Designing an antibody against an OsmC-like protein

The target, an OsmC-like protein from Agaricomycetes: MTLENHKYTAHATARGQGRNGEVKSNDDEGLTLRLAMPQSLGGEGDGQNPEKLFAMGYAACLLSAIQMVSNQFGKTSEAKNAVVHTQVHLGKPKDADGFALEVEIQVEGVDQELIDAGHKACPYSRALAHGAVVKVTKKD

The starting antibody Fv: VH: QVQLVQSGAEVKKPGSSVKVSCKASGGTLSPYEVSWVRQAPGQGLEWMGGILVLFDLPNYAQKFQGRVTITADESTSTAYMELSSLRSEDTAVYYCARGILRGHFVIGFDIWGQGTMVTVSS VL: DIQMTQSPSTLSASVGDRVTITCRASQSIEDDLAWYQQKPGKAPKLLIYKASSLQSGVPSRFSGSGSGTEFTLTISSLQPDDFATYYCQQYDNTPYTFGGGTKVEIK

This is the structural model for those sequences.
């Protein structure tokens, strides 16, 4: 999907080496997280990782989308208590080299109709289903 | 101080439409919800619908679904309510009200427009 | 839709009286309730939100209490400026709904 204009822009920087990497939000209220490989992949497991961050971002975004569209369904009371559970799986794709992601999501406190509407409206869901514009260039 | 200033009174014939404007002065509407509430003469308050301004996402009470359209123009800080297929029962004062948001949910209407009298008569 | 039942519909009181207005919801609305004051020919004015939180600029003689289905607005010592109609409103679930109003009149 191509955007007509940019309503909000978040900035982040990742740096460092191996298990001692760091990711930082460069916005007003800074967030700095140390990265480490999970123990299941042979790391120390004492830091954060890209799959956790993606799962957290997606859960927050989908909850917001569900709550936003609940007004149109007369279901704001239930939506206030909704809980979104995301699972982001990292694994080897069947027909390509390297790693890829799969996502499973369960939602508590609202019915499937509202979940489907929220999923359809969610920017993360839209990016995964239809793609997003991504530009990758060298920074001098 | 933010104020909501509405368009002037209107006299309409049955079957026609009316469009009422609600302009914010001294502030913006973007971080808020704007609702429309009407009051027939000598009667109580009735919520018609509202719009999450930032997201351009309206919602309507079922009673008005299909007859009401609520829009907002962020560039002019103005919200609009259009009610079609007018009947004598639609004679009322129409208020716009600013809804304070916690997340995506209204937690009260803290600023109200002065009201717009719409009279529907033959 | 959530029905809001407000009582009494009319109340006569004197300056200095303690006034209590009751609002009942047809189902739990937790604390998602506001109180408004309206004078003839004027728009409503927000007094209380979240059942008990006083809006900025509202005199402290106004207070709200309750949760779930039963709510009250109290004016601890009625002043001449307080003769008006009062409405409760739920915002727990759309459509948002108002009580029928309570007119507070001079005795």
């Amino acid at each position: 999907m191509t955007l007509e204009n940019h309503k909000y822009t978040a900035h982040a920087t990742a740096r460092g080496q191996g298990r001692n990497g760091e990711v930082k939000s460069n916005d007003d209220e800074g967030l700095t997280l140390r990265l480490a490989m999970p123990q299941s992949l042979g790391g120390e497991g004492d830091g954060q990782n890209p799959e956790k961050l993606f799962a957290m971002g997606y859960a927050a975004c989908l909850l917001s989308a569900i709550q936003m569209v609940s007004n149109q369904f007369g279901k704001t009371s239930e939506a206030k208590n909704a809980v979104v559970h995301t699972q982001v799986h990292l694994g080897k794709p069947k027909d390509a080299d390297g790693f890829a992601l799969e996502v499973e999501i369960q939602v508590e406190g609202v019915d499937q109709e509202l979940i489907d509407a929220g999923h359809k409206a969610c920017p993360y869901s839209r990016a995964l289903a239809h793609g997003a514009v991504v530009k990758v260039t060298k920074k001098d | 101080q933010v104020q909501l200033v509405q368009s002037g009174a209107e006299v309409k014939k049955p079957g026609s439409s009316v469009k009422v404007s609600c302009k914010a002065s001294g502030g913006t509407l973007s971080p808020y919800e704007v609702s429309w509430v009407r009051q027939a003469p000598g009667q109580g308050l009735e919520w018609m619908g509202g719009i999450l301004v930032l997201f351009d996402l309206p919602n309507y009470a079922q009673k008005f679904q299909g007859r009401v359209t609520i829009t907002a123009d962020e560039s002019t800080s103005t919200a609009y309510m259009e009610l079609s297929s007018l009947r004598s029962e639609d004679t009322a004062v129409y208020y716009c009200a600013r809804g304070i948001l916690r997340g995506h949910f209204v937690i009260g209407f803290d600023i109200w427009g002065q009201g717009t009298m719409v009279t529907v008569s033959s | 839709d959530i029905q809001m039942t407000q009582s009494p519909s009319t109340l006569s009181a004197s300056v200095g009286d303690r006034v209590t207005i009751t609002c009942r919801a047809s189902q739990s609305i937790e604390d998602d309730l506001a109180w408004y004051q309206q004078k003839p020919g004027k728009a409503p004015k927000l007094l209380i939100y979240k059942a008990s939180s006083l809006q900025s600029g509202v005199p402290s003689r106004f207070s709200g209490s309750g949760s779930g289905t039963e709510f009250t607005l109290t004016i601890s010592s009625l002043q001449p400026d307080d003769f008006a109609t009062y409405y409760c409103q739920q915002y727990d679930n759309t459509p948002y709904t108002f009580g029928g109003g309570t007119k507070v009149e001079i005795k």

The site was largely helical, running from target Ser64 to Lys80, with Lys7 contributing from a loop. The antibody's CDR-H2 lay against Met68, Asn71 and Gln72, its CDR-H3 reached from Ser64 to Lys80, and its CDR-L3 made hydrogen bonds around Thr76 and Ser77.

Antibody residues are labeled heavy or light, all others belong to the target, and numbering is sequential along each chain. Every structure and outcome here was a computational prediction about the interface, not a measurement.

1. The first candidate changed heavy leucine 57 to asparagine, heavy phenylalanine 105 to valine and light asparagine 93 to aspartate. The leucine had touched Met68 and Gln72, the phenylalanine Gln67, Thr76, Ala79 and Lys80, and the asparagine the backbone of Gly74, Thr76 and Ser77. The combination was expected to hurt badly. No reliable binding arrangement emerged, leaving the cause unresolved.

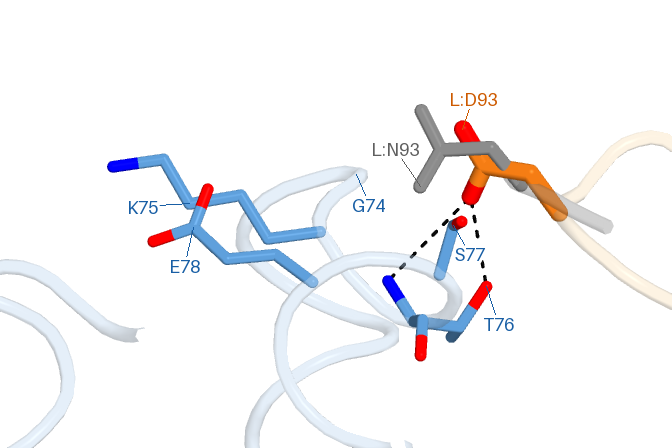
Light asparagine 93 to aspartate beside target Gly74 through Glu78, with the old side chain gray, the new one orange and target residues blue. Dashes in these pictures mark polar contacts in a single prediction; the discussion ignores those that don't recur across predictions.

2. Heavy histidine 104 to glycine removed a side chain that hydrogen-bonded to Ser64 and rested against Gln67 and Met68. This was expected to hurt severely. The antibody could not be placed with confidence, perhaps because glycine gave up the packing and loosened the loop.

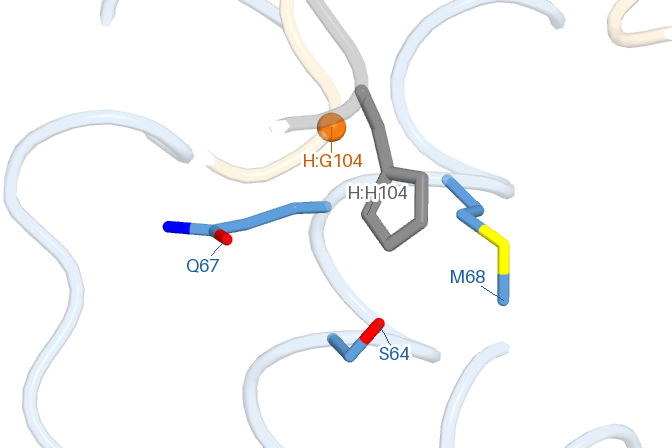
Heavy histidine 104 to glycine near target Ser64, Gln67 and Met68.

3. Heavy phenylalanine 105 to valine, alone this time, replaced the ring lying against Gln67, Thr76, Ala79 and Lys80. It was expected to hurt greatly. No convincing complex formed in the prediction, suggesting that a short, branched side chain could not span this patch.

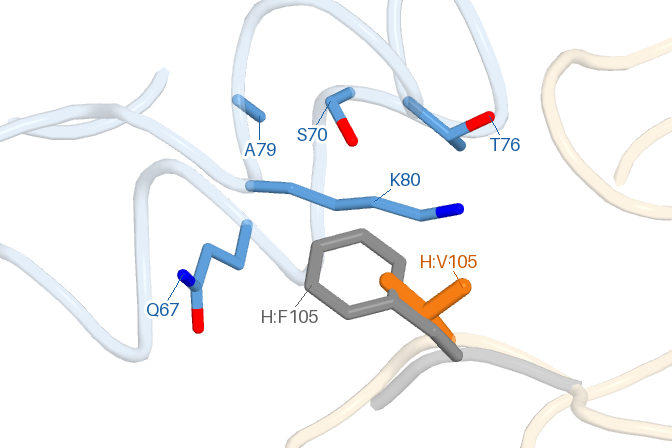
Heavy phenylalanine 105 to valine among target Gln67, Thr76, Ala79 and Lys80.

4. Heavy phenylalanine 55 to methionine came with heavy leucine 57 to tyrosine. Both old residues touched Met68, and the leucine also met Gln72. The pair was expected to help and became the working design. Those contacts survived, and the longer tyrosine also reached Val69. Gln72 traded its hydrogen bond with heavy Pro58 for bonds with heavy Tyr60 and heavy Gln65, while the heavy His104 backbone bonded to Asn71. Fuller coverage of the helix plausibly explained the gain.

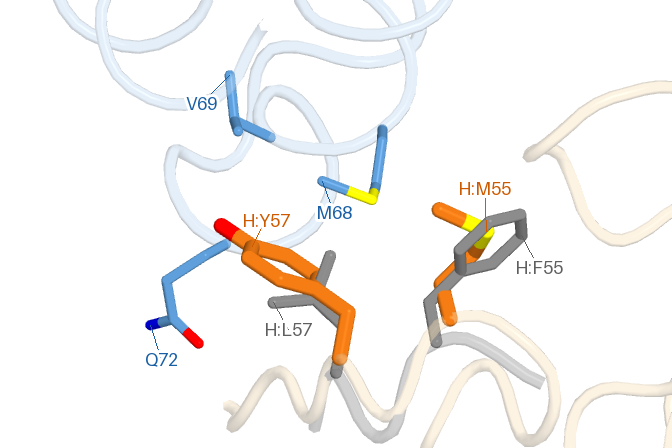
Heavy leucine 57 to tyrosine and phenylalanine 55 to methionine beside target Met68, Val69 and Gln72.

5. Next came heavy leucine 52 to isoleucine, heavy asparagine 59 to aspartate and light tyrosine 96 to asparagine. Heavy Asn59 had leaned on Asn71 and Gln72, while the other two only grazed the target. Together they were expected to hurt considerably. There was no trustworthy structure to inspect, though a negative charge against neutral amides may have been costly.

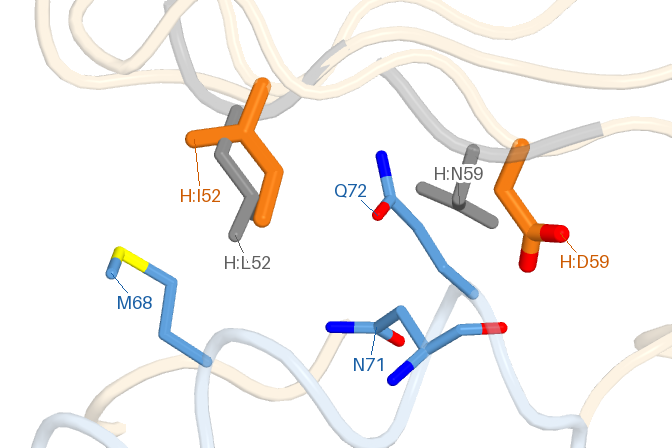
Heavy asparagine 59 to aspartate and leucine 52 to isoleucine near target Met68, Asn71 and Gln72.

6. This candidate combined heavy methionine 55 to leucine, heavy proline 58 to histidine and light aspartate 92 to glutamate. The methionine had touched Met68, the proline had brushed Gln72, and the aspartate had bonded to Thr76, Ser77 and Lys80. The set was expected to hurt badly. Glutamate kept the Lys80 salt bridge but lost backbone bonds to Ser77 and Lys80, and Gln72 switched hydrogen-bond partners. Either disturbance could have mattered.

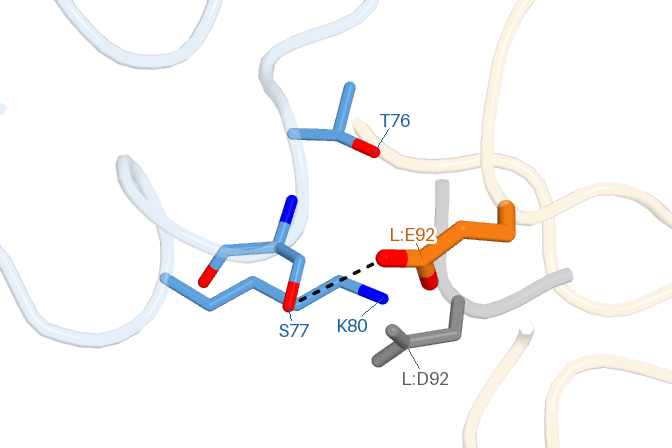
Light aspartate 92 to glutamate beside target Thr76, Ser77 and Lys80.

7. Heavy tyrosine 57 to histidine altered the ring covering Met68, Val69 and Gln72, while light threonine 94 to serine altered a residue bonded to Asn71 and Thr76. These mutations were expected to hurt a great deal. Histidine kept the packing partners and bonded to the Met68 backbone, but serine lost both hydrogen bonds, and Gln72 lost those to heavy Tyr60 and heavy Gln65. The losses apparently outweighed the gains.

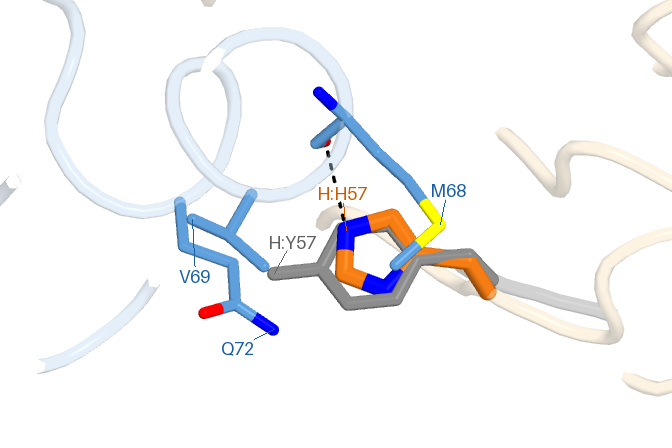
Heavy tyrosine 57 to histidine against target Met68, Val69 and Gln72.

8. Heavy asparagine 59 to histidine changed a side chain resting on Asn71 and Gln72. Expected to help, it joined the working design. Its partners stayed the same, so the contacts offered no explanation, though the ring may have filled the space better.

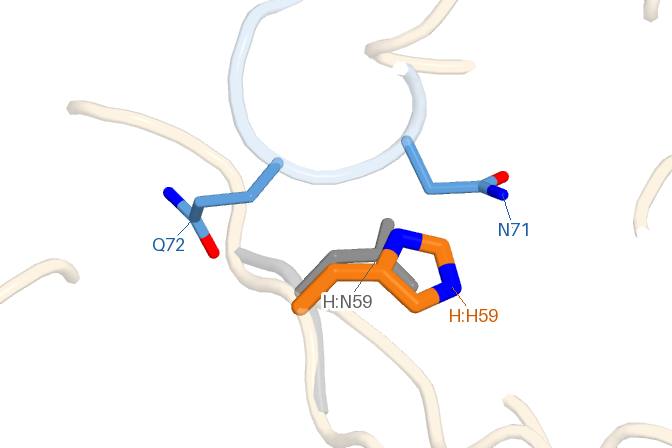
Heavy asparagine 59 to histidine beside target Asn71 and Gln72.

9. Heavy phenylalanine 105 to serine was paired with light tyrosine 96 to histidine. The phenylalanine had spanned Gln67 to Lys80, whereas the tyrosine hardly reached Asn71. This candidate was expected to hurt severely. Serine only brushed Lys80 and histidine made no lasting contact, pointing to lost packing as the likely cause.

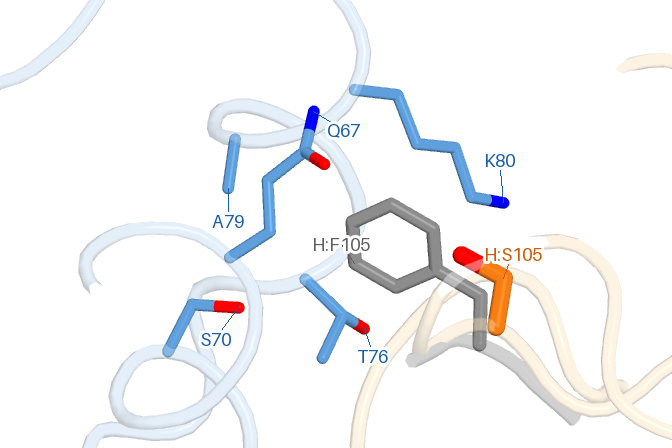
Heavy phenylalanine 105 to serine among target Gln67, Thr76, Ala79 and Lys80.

10. Heavy leucine 54 to valine changed a residue skimming Lys7, and light aspartate 92 to serine changed one salt-bridged to Lys80. They were expected to make little difference and were not kept. Valine still skimmed Lys7. Serine lost the salt bridge and the side-chain bond to Ser77 but preserved the backbone bonds, which perhaps mattered more than charge here.

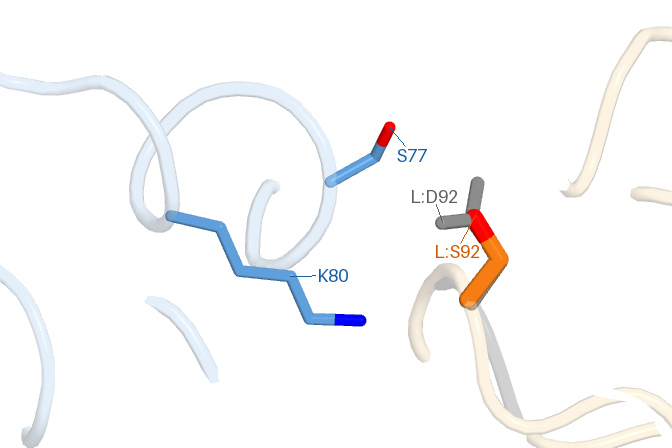
Light aspartate 92 to serine near target Ser77 and Lys80.

11. Heavy tyrosine 57 to serine and heavy phenylalanine 105 to tryptophan replaced the rings over the Met68 and Ala79 patches, respectively. The pair was expected to hurt greatly. Tryptophan kept its predecessor's partners, but serine touched only Met68, and Gln72 lost its bonds to heavy Tyr60 and heavy Gln65. Serine seemed the likelier cause, although tryptophan was not tested alone.

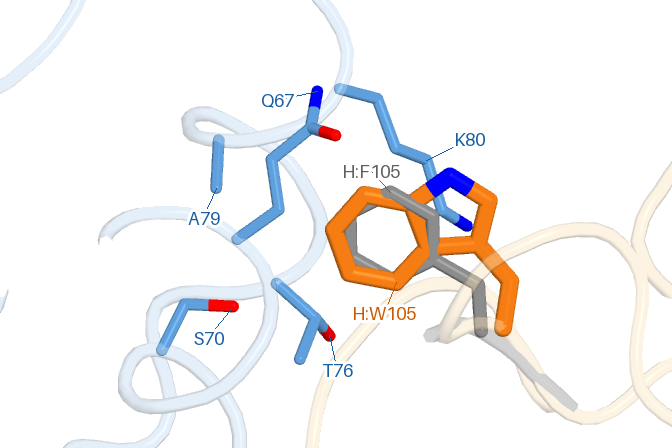
Heavy phenylalanine 105 to tryptophan among target Gln67, Thr76, Ala79 and Lys80.

12. Light tyrosine 91 to tryptophan accompanied light asparagine 93 to serine. The tyrosine had scarcely met Lys80, while the asparagine had bonded to Gly74, Thr76 and Ser77. These were expected to hurt badly. Tryptophan stayed peripheral, serine lost the hydrogen bonds, and light Asp92 lost its bonds to Lys80. Serine probably lacked the reach and bonding groups of the amide.

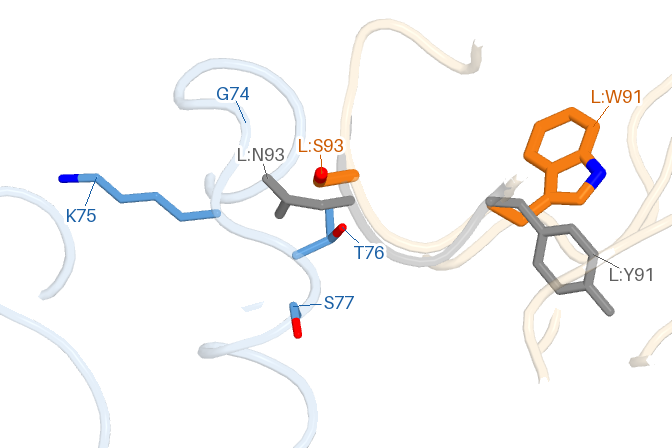
Light asparagine 93 to serine and tyrosine 91 to tryptophan with target Gly74 through Ser77.

13. Heavy phenylalanine 105 to methionine replaced the ring on the Ala79 patch, and light tyrosine 91 to glutamine replaced one grazing Lys80. The two were expected to hurt. Methionine retained the same partners, glutamine had no steady contact, and Lys80 gained a salt bridge to light Glu30 but lost its bond to the light Asp92 backbone. A flexible chain may have fitted less snugly than a flat ring.

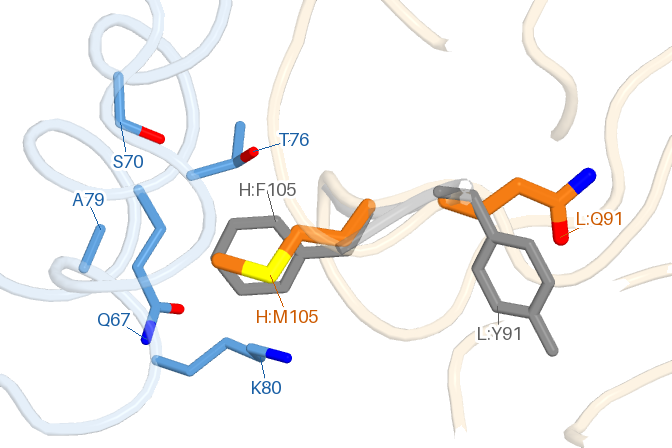
Heavy phenylalanine 105 to methionine and light tyrosine 91 to glutamine near target Gln67, Thr76, Ala79 and Lys80.

14. Heavy tyrosine 57 to isoleucine was a lone mutation at the contact with Met68, Val69 and Gln72. It was expected to hurt severely. Isoleucine missed Val69, and Gln72 returned to heavy Pro58 from heavy Tyr60 and heavy Gln65. This suggested that tyrosine helped position Gln72 as well as supplying hydrophobic surface.

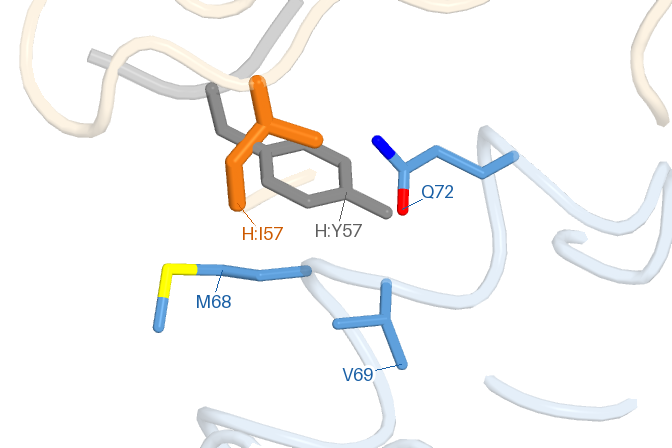
Heavy tyrosine 57 to isoleucine against target Met68, Val69 and Gln72.

15. Three heavy mutations came together: glutamate 33 to asparagine, methionine 55 to tryptophan and histidine 104 to methionine. The glutamate had no stable target contact, the methionine touched Met68, and the histidine met Ser64, Gln67, Met68 and Asn71. The trio was expected to help and became the working design. Heavy Met104 kept the packing without the Ser64 hydrogen bond, heavy Trp55 and heavy Leu52 both pressed on Met68, and heavy Asn33 remained uninvolved. A fuller hydrophobic enclosure of Met68 was a plausible reason, though no single mutation could be credited.

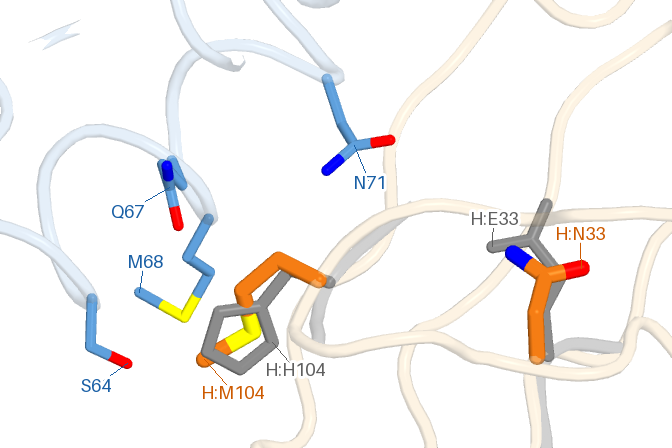
Heavy histidine 104 to methionine and glutamate 33 to asparagine with target Ser64, Gln67, Met68 and Asn71.

16. Heavy histidine 59 to threonine joined light aspartate 92 to asparagine and light threonine 94 to histidine. The heavy residue had rested on Asn71 and Gln72, and the light pair had bonded to Asn71, Thr76, Ser77 and Lys80. This combination was expected to hurt greatly. Heavy Thr59 lost Asn71, light Asn92 kept only its backbone bond to Thr76, and light His94 lost Thr76. The thinner polar network was probably responsible.

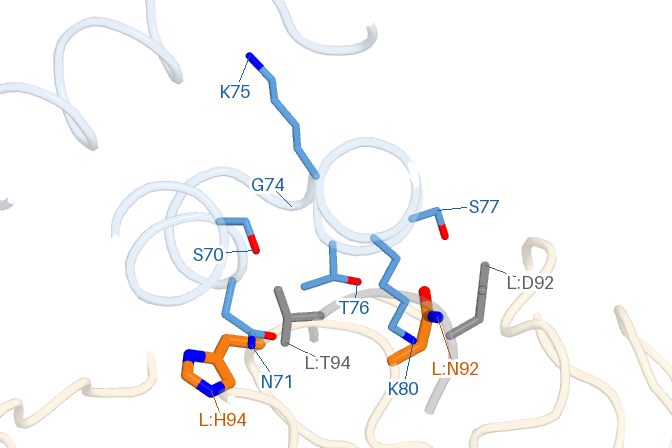
Light aspartate 92 to asparagine and threonine 94 to histidine near target Asn71, Thr76, Ser77 and Lys80.

17. This candidate changed heavy methionine 104 to valine, light aspartate 32 to phenylalanine and light threonine 94 to serine. The methionine had touched Ser64, Gln67, Met68 and Asn71, the aspartate had paired with Lys80, and the threonine had bonded to Asn71 and Thr76. The mutations were expected to hurt. Serine kept both hydrogen bonds, but valine lost Ser64 and Asn71, and phenylalanine replaced a salt bridge with packing. Either loss might have explained the decline.

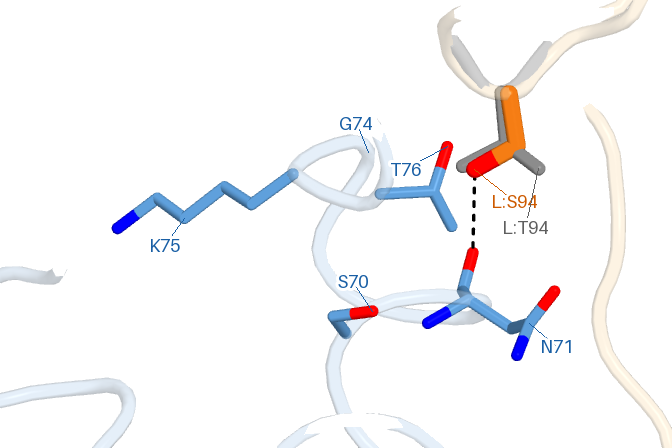
Light threonine 94 to serine beside target Asn71, Gly74 and Thr76.

The best design was candidate 15, whose accumulated mutations were expected to help greatly relative to the start. All were on the heavy chain: glutamate 33 to asparagine, phenylalanine 55 to tryptophan, leucine 57 to tyrosine, asparagine 59 to histidine and histidine 104 to methionine.

Its sequence: VH: QVQLVQSGAEVKKPGSSVKVSCKASGGTLSPYNVSWVRQAPGQGLEWMGGILVLWDYPHYAQKFQGRVTITADESTSTAYMELSSLRSEDTAVYYCARGILRGMFVIGFDIWGQGTMVTVSS VL: DIQMTQSPSTLSASVGDRVTITCRASQSIEDDLAWYQQKPGKAPKLLIYKASSLQSGVPSRFSGSGSGTEFTLTISSLQPDDFATYYCQQYDNTPYTFGGGTKVEIK

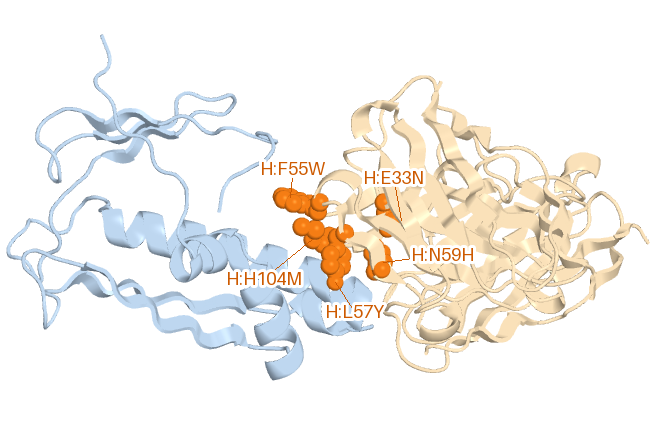
The final complex, with the target pale blue, the antibody pale orange and side chains that differ from the start as orange spheres.

The predictions favored large, mostly hydrophobic side chains around target Met68, supplied by heavy Leu52, Trp55, Tyr57 and Met104. Tyrosine suited heavy 57, apparently by reaching Val69 and orienting Gln72, while histidine at heavy 59 suited Asn71 and Gln72. Heavy 105 did best as phenylalanine, covering Gln67, Thr76, Ala79 and Lys80.

On the light chain, they favored the original polar network: an amide at light 93 facing the target backbone, threonine at light 94, intact backbone bonds at light 92 and probably aspartate at light 32 opposite Lys80. The clearest things to avoid were small side chains at heavy 104 and 105 and replacement of heavy Tyr57. With less certainty, since those mutations came in groups, the predictions also disfavored disrupting the CDR-L3 hydrogen bonds that involved either partner's backbone.